# Fitting a helical minibinder to a DUF493 domain

The target was a DUF493 domain-containing protein from a Calditrichota bacterium. Its site combined a strand surface, an adjoining helix, a polar loop and the N-terminal segment, with hydrophobic side chains lying among charged ones.

Target sequence: MNKKIEDAKIEYPCTWDYKVIGSNYKNVENAIKSILSEKKYTSKKSNMSSKGTYVSVSVSLVVENEDIRNKIFNDLKQHENIKMVL

Starting binder, 93 residues: SVEELKREAEEFLERLRELVEESGVDYLEEIVDNFREKFEQVFSSGLSEEEAKQKLKKIIIKALIAMEQNGGLSPAQMKIIELMKEFYERILQ

This is the structural model for those sequences.
Amino acid sequence: MNKKIEDAKIEYPCTWDYKVIGSNYKNVENAIKSILSEKKYTSKKSNMSSKGTYVSVSVSLVVENEDIRNKIFNDLKQHENIKMVL
Amino acid sequence: SVEELKREAEEFLERLRELVEESGVDYLEEIVDNFREKFEQVFSSGLSEEEAKQKLKKIIIKALIAMEQNGGLSPAQMKIIELMKEFYERILQ
Repeated sequence: MNKKIEDAKIEYPCTWDYKVIGSNYKNVENAIKSILSEKKYTSKKSNMSSKGTYVSVSVSLVVENEDIRNKIFNDLKQHENIKMVL
Repeated sequence: SVEELKREAEEFLERLRELVEESGVDYLEEIVDNFREKFEQVFSSGLSEEEAKQKLKKIIIKALIAMEQNGGLSPAQMKIIELMKEFYERILQ
């Protein structure tokens, strides 16, 4: 019987980091730009995976509340060029 | 002590790396790299044990939120989630 993790509280506004994984840097970066549009963010390419199949981009921005954080996550996750979001 | 916390965090990273390697799923290596980078930042900052523990809690919670939100979790991803929950409950609480 394990304690629930959800009792941890996230305070907003806060800087949130997303790691966005796909097969192609250009497509991943274009998806991030499209979804974040006019929002102020920074991004950084990460190394290709050791097997060379996937790439990742780290995205950082201030999120004002949980709803905005979740909307960004879901928009990224649902994009056809994005494999996984962390 | 901070040194003991660091040792537990390194053990977690090694178990995570082994899980991902056994899975054969290339993009899951990004999870290992993400934790390694973030843990390095925590332990290079000169924090007290409690401060480091709080930072590690946030790292794990954010990762759990992200992985659970991805949906359609593979067996490998479920094992990774269980390992993260174990580390949180045993070490970070």

Binder helix 2 lay along target I21, Y54 and M84, helix 3 crossed target W16, F73 and L86, and helix 4 reached target I5. All structures were predicted, and the outcomes came from scoring their interfaces rather than from experiment. Edits always refer to the binder, and the parent is the best design at that point.

## Round 1: D26I and E30T

D26I with E30T ranked level with the parent, which was kept. In helix 2, I26 retained target Y54 but lost T53, while T30 still packed on target I21 without the hydrogen bond to S56. These polar contacts appeared dispensable here.

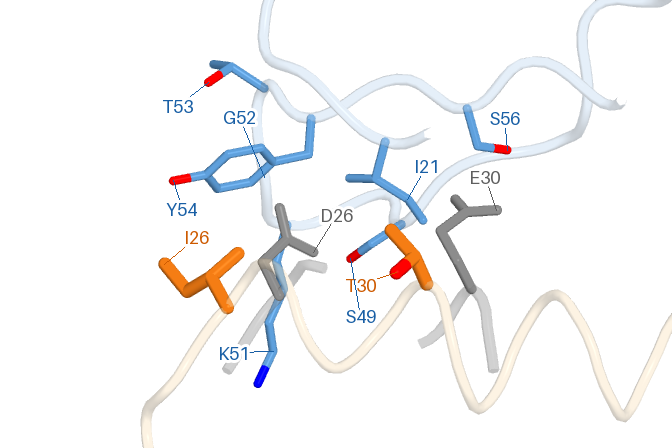
D26I and E30T near target I21, T53, Y54 and S56, with old side chains gray, new ones orange and target residues blue. Only one of the repeated predictions is pictured each time, with dashes for its possible hydrogen bonds; the text follows the consensus of the predictions, so the two can differ.

## Round 2: A66M and Q69M

A66M with Q69M was predicted to strengthen binding greatly, giving a new parent. In helix 3, alanine had reached only target L86, whereas M66 also packed against W16, Y18 and F73. M69 traded a hydrogen bond to target N70 for packing and kept F73. Flexible, nonpolar methionines probably filled this aromatic patch better, though their separate contributions were unresolved.

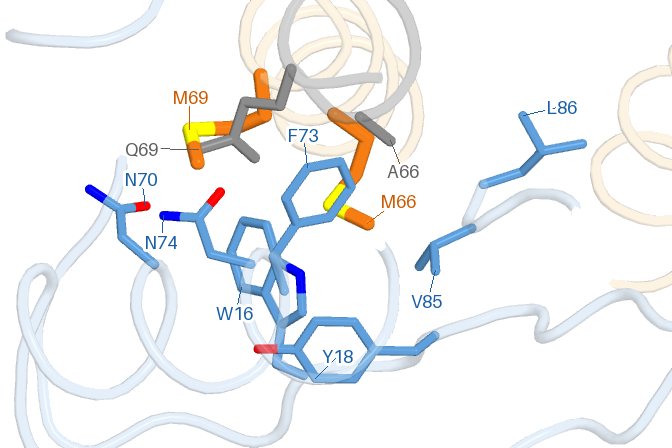
A66M and Q69M beside target W16, Y18, N70, F73 and L86.

## Round 3: K62Y and L64H

K62Y with L64H left the score about the same, and neither was kept. Y62 preserved packing on target I10 and W16 but lost lysine's hydrogen bond to the T15 backbone. H64 reached target I5, and binder K85 gained a salt bridge to target E6. Gains and losses may have cancelled.

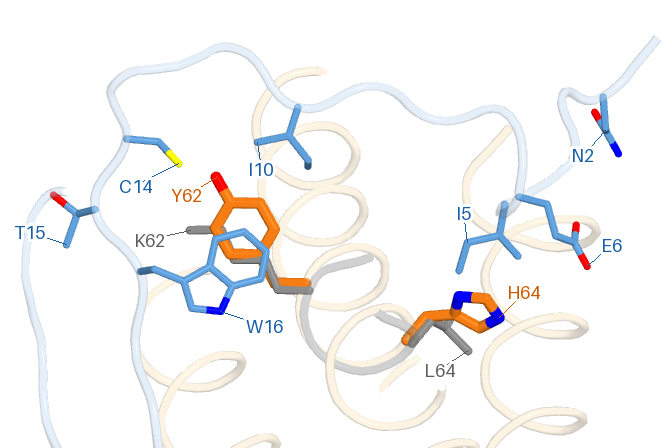
K62Y and L64H with target I5, E6, I10, T15 and W16.

## Round 4: L64Y

L64Y improved the modelled interface and was carried forward. Leucine had only grazed target E6; tyrosine packed on both I5 and E6, suggesting that its larger ring covered the N-terminal segment better. Salt bridges also formed from binder D26 and K85 to target K83 and E6, respectively.

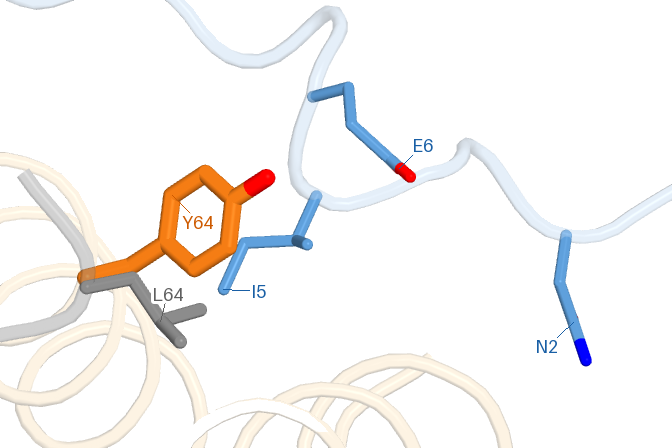
L64Y next to target I5 and E6.

## Round 5: Q93E

Q93E made no appreciable difference to the ranking and was dropped. The binder's last residue went from brushing target N2 and K3 to packing on K3, but the new negative charge formed no salt bridge.

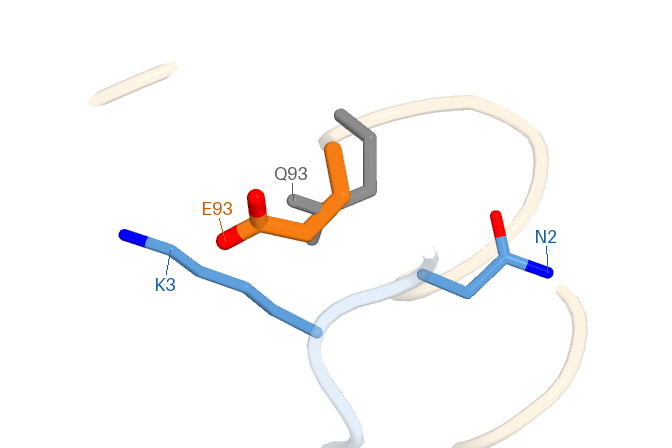
Q93E near target N2 and K3.

## Round 6: Y64D

Y64D was inferior by the score, so tyrosine stayed. Aspartate kept target I5 but lost E6, the salt bridge from binder K85 broke, and binder E89 lost target K4 and I5. A short, acidic side chain probably suited neither the hydrophobic isoleucine nor the neighbouring glutamate.

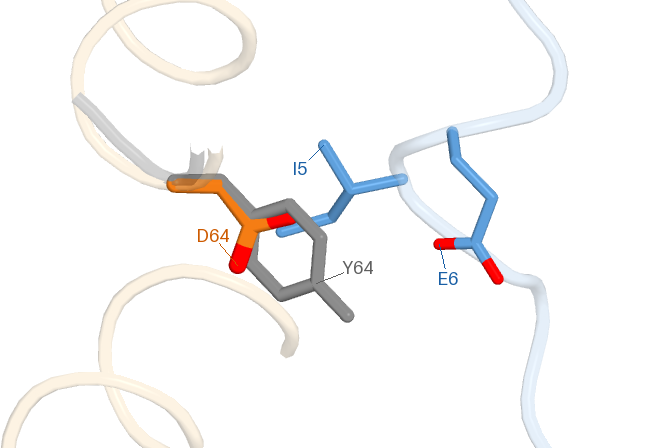
Y64D against target I5 and E6.

## Round 7: E29D, N34Y and I60Y

With E29D, N34Y and I60Y, the modelled interface deteriorated sharply, and all were discarded. The shorter D29 lost its hydrogen bond to target Y54, and Y34 replaced one to target K19 with packing. Y60, like isoleucine, scarcely reached target I5. Salt bridges to target K83 and E6 also disappeared, but no single edit could be blamed.

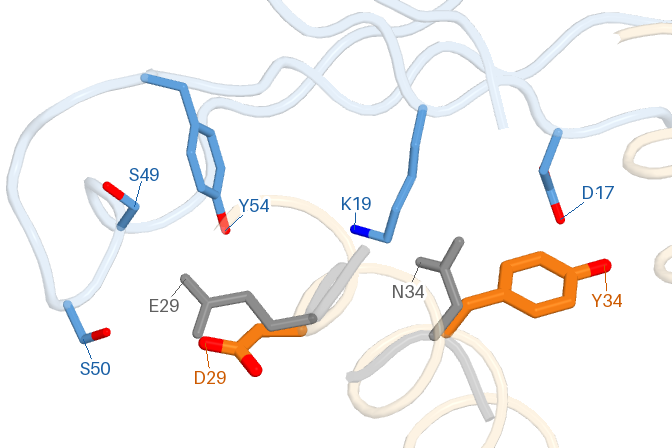
E29D and N34Y near target K19, S50 and Y54.

## Round 8: N70L and K85Y

N70L with K85Y scored much like the parent, which stood. L70 packed on target F73 and M84 but gave up hydrogen bonds to K77 and the V85 backbone. Y85 exchanged the salt bridge with target E6 for wider N-terminal packing. Added packing may have merely offset the lost polar contacts.

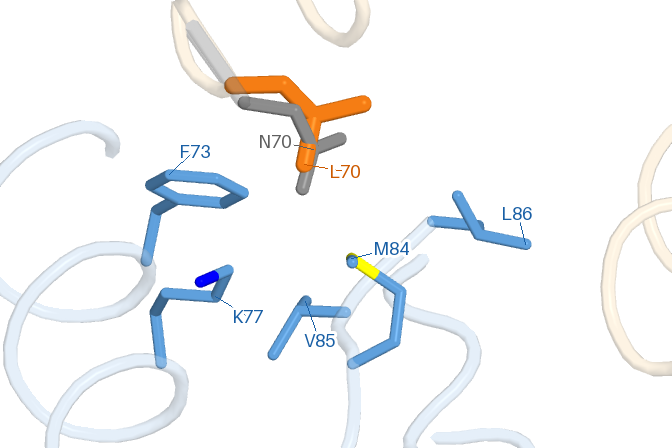
N70L among target F73, K77, M84 and V85.

## Round 9: E30I and Y88L

E30I with Y88L was predicted to weaken binding and was not retained. Binder E30 had made a salt bridge to target K19 and hydrogen bonds to N47, Y54 and S56, which isoleucine could not reproduce. In helix 4, L88 kept target I5 but lost K4. Either loss could have mattered.

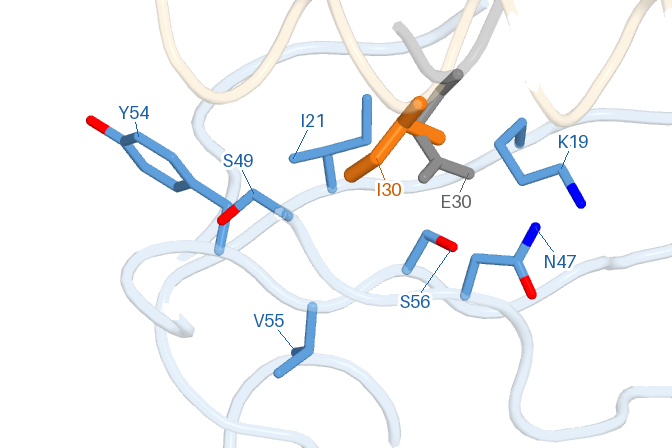
E30I with target K19, I21, N47, Y54 and S56.

## Round 10: E30R, I60Q and I61R

E30R, I60Q and I61R together ranked far lower and were rejected. The binder could not be placed reliably, so its new contacts were unknown. Plausibly, R30 put a positive charge near target K19, while R61 spoiled nonpolar packing on target A8 and I10. The replaced I60 had been marginal at the interface.

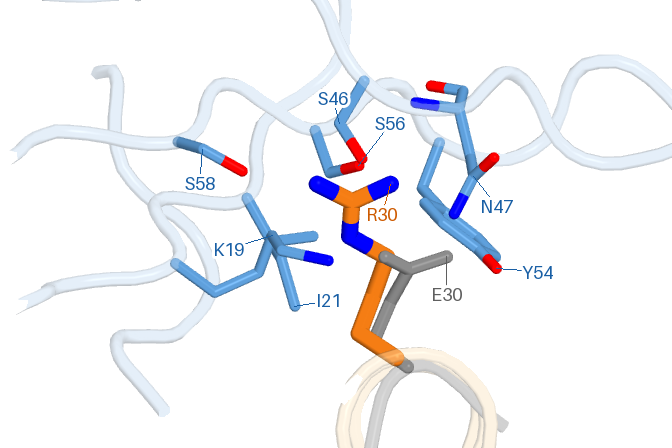
E30R near target K19, I21 and S56, with the variant superimposed on the parent's pose.

## Round 11: Y27L and K85W

Y27L with K85W was inferior by the score, leaving the parent in place. L27 kept target Y54, K83 and M84 but lost I21. W85 packed on target M1 and I5 and could not form lysine's salt bridge to E6. The binder also shifted and its D26 lost contacts, making the cause hard to localize.

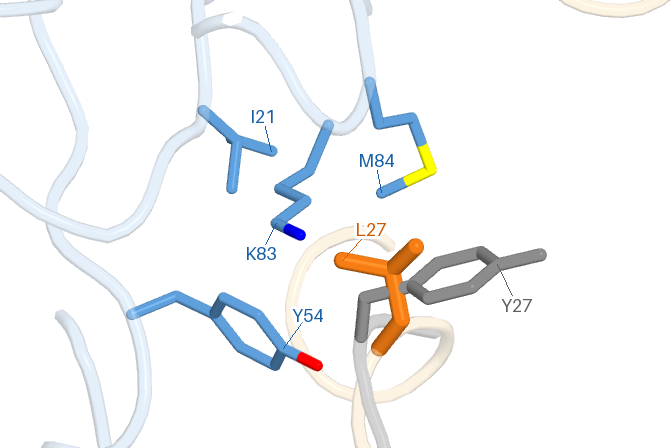
Y27L beside target I21, Y54, K83 and M84, with the parent superimposed on the new pose.

## Round 12: D26T, M66F and M69K

D26T, M66F and M69K left predicted binding essentially unchanged and were set aside. T26 lost the bonds to target T53 and K83. F66 kept target W16, F73 and L86 but not Y18, and K69 lost target N70 and F73. The contacts did not readily explain this tolerance, although position 66 remained large and hydrophobic.

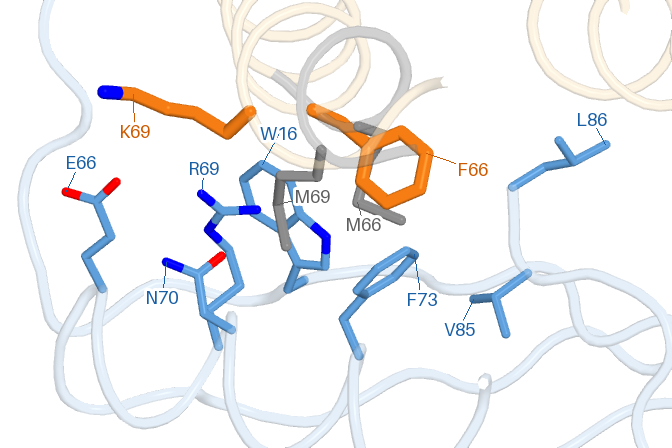
M66F and M69K near target W16, N70, F73 and L86.

## Round 13: Y27I and K62A

Y27I with K62A ranked higher and became the parent. I27 kept all of tyrosine's partners: target I21, Y54, K83 and M84. A62 retained only target W16, losing I10 and T15. Binder E37 took over from E30 in the salt bridge to target K19. Smaller side chains may have let the helices settle better, but neither edit was tested alone.

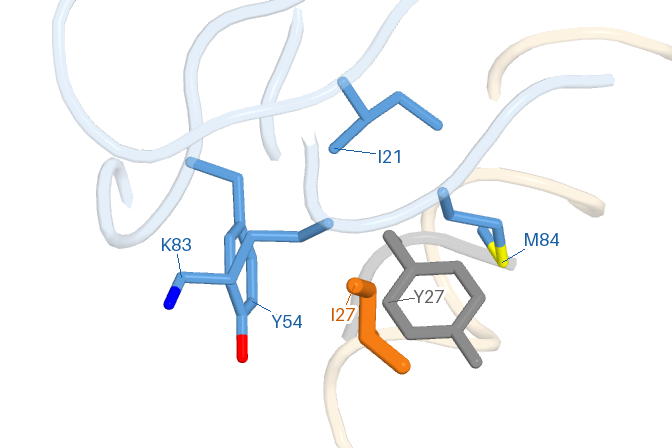
Y27I against target I21, Y54, K83 and M84.

## Round 14: E37R and K85Q

The modelled interface deteriorated with E37R and K85Q, and both were dropped. R37 replaced the salt bridge to target K19 with a close approach of like charges. Q85 lost the bridge to target E6 and most of its contact with I5. Poorer charge matching was a likely explanation.

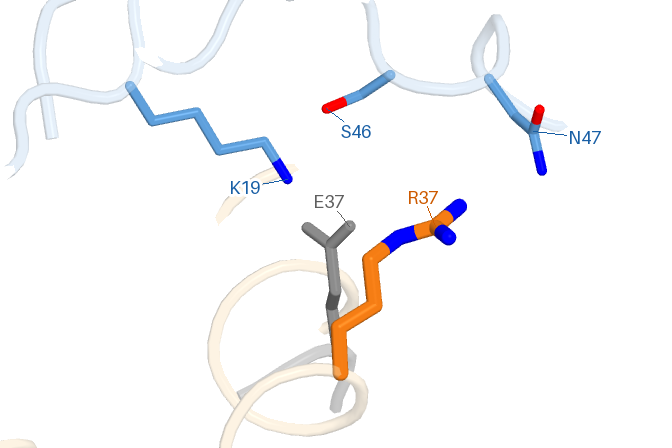
E37R near target K19, S46 and N47.

## Round 15: D26E, D33N and K58R

D26E, D33N and K58R were together superior by the score and were all adopted. Where aspartate had engaged only target Y54, E26 reached into the loop, hydrogen bonding to S49, T53 and the K51 and T53 backbones. N33 exchanged bonds to target S50 for packing on N47. R58 packed on target I10 and bonded to the T15 backbone, whereas lysine had made no stable contact. Extra reach at positions 26 and 58 probably helped.

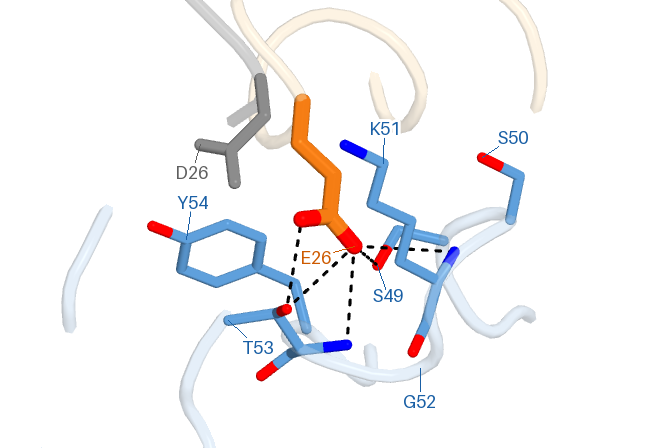
D26E at the target loop from S49 to Y54.

## Round 16: N70Q and Q93S

N70Q with Q93S neither raised nor lowered the ranking appreciably, so the parent remained. Q70 preserved the packing on target F73 and the hydrogen bonds to K77 and V85. S93 lost glutamine's bond to the target K3 backbone, again suggesting that the binder's terminus mattered little.

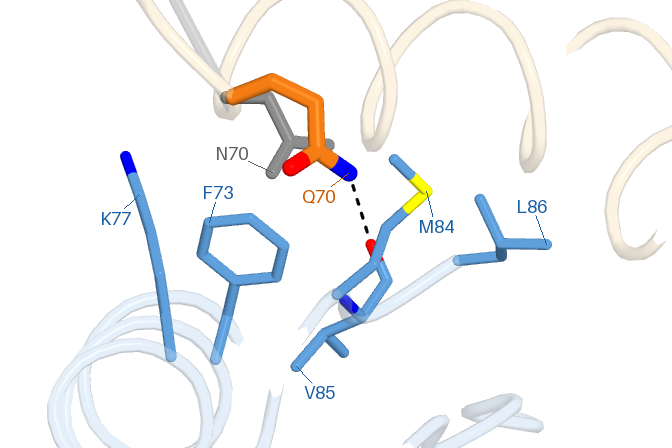
N70Q with target F73, K77 and V85.

## Round 17: E30V

E30V had little effect on predicted binding and was not kept. Valine still packed on target I21 but lost hydrogen bonds to S56 and the S49 backbone. New polar contacts from binder N33, N34 and K38 may have compensated. In this parent, position 30 did not require an acid.

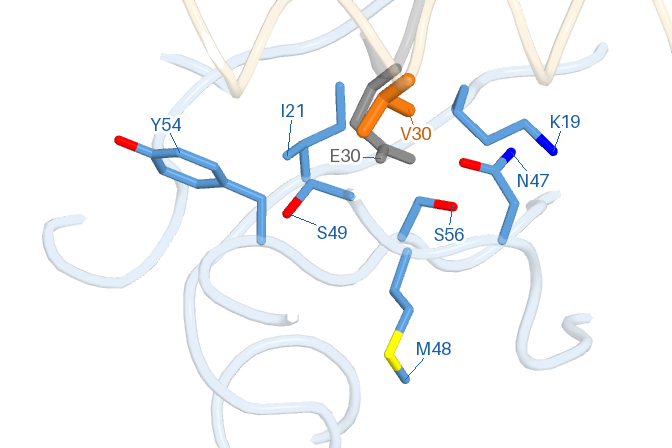
E30V beside target I21, S49 and S56.

## Round 18: N34M and N70Q

N34M with N70Q was comparable to the parent by the score and was not adopted. M34 added target L86 to its packing on K19, and Q70 again reproduced asparagine's contacts. Binder K38 gained a salt bridge to target D17, but these additions brought no evident benefit.

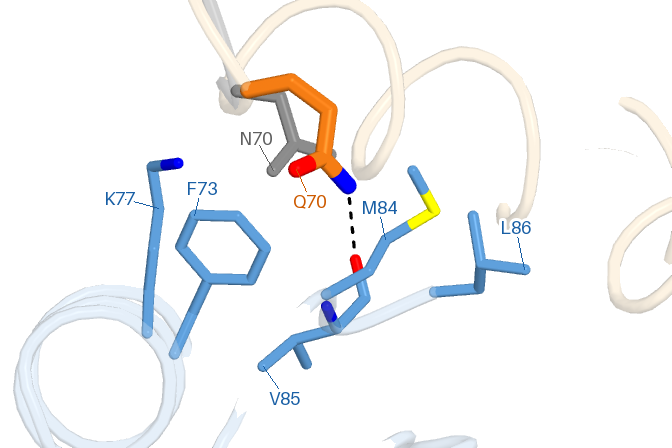
N70Q alongside target F73, K77, M84 and V85.

## What the predictions favor

The best design came from round 15. It carried D26E, Y27I, D33N, K58R, K62A, L64Y, A66M and Q69M, had a confidently predicted interface, and ranked far above the start.

Final binder: SVEELKREAEEFLERLRELVEESGVEILEEIVNNFREKFEQVFSSGLSEEEAKQKLKRIIIAAYIMMEMNGGLSPAQMKIIELMKEFYERILQ

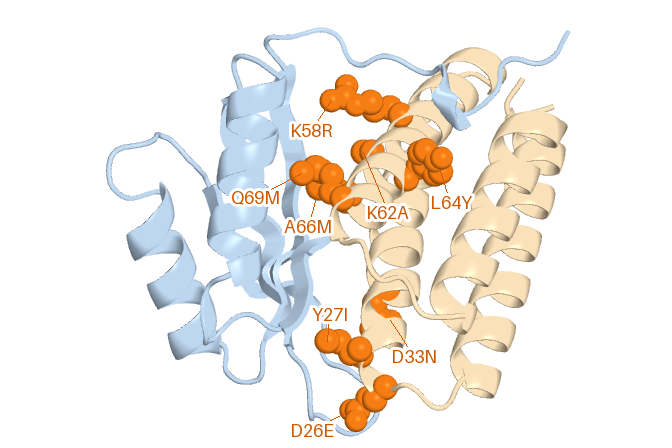
The final complex, with the target pale blue, the binder pale orange and side chains changed from the start as orange spheres.

The predictions favored a hydrophobic centre: a large nonpolar residue at binder position 66 against target W16, F73 and L86, with methionine at 69 helpful only as part of that pair so far as was tested. The best design also placed isoleucine at 27 against target I21, Y54 and M84, and at 61 against target A8 and I10. Tyrosine at 64, covering target I5 and E6, had the clearest individual support.

Around this centre, the models favored long polar side chains, with binder E26 reaching the target loop and R58 the target T15 backbone. They also favored complementary charges, with binder E37 facing target K19 and binder K85 facing target E6, though this evidence came from combined edits. Binder positions 30, 70 and 93 tolerated some substitution. The predictions argued against aspartate at 64 and, less directly, against arginine near target K19 or in place of binder I61.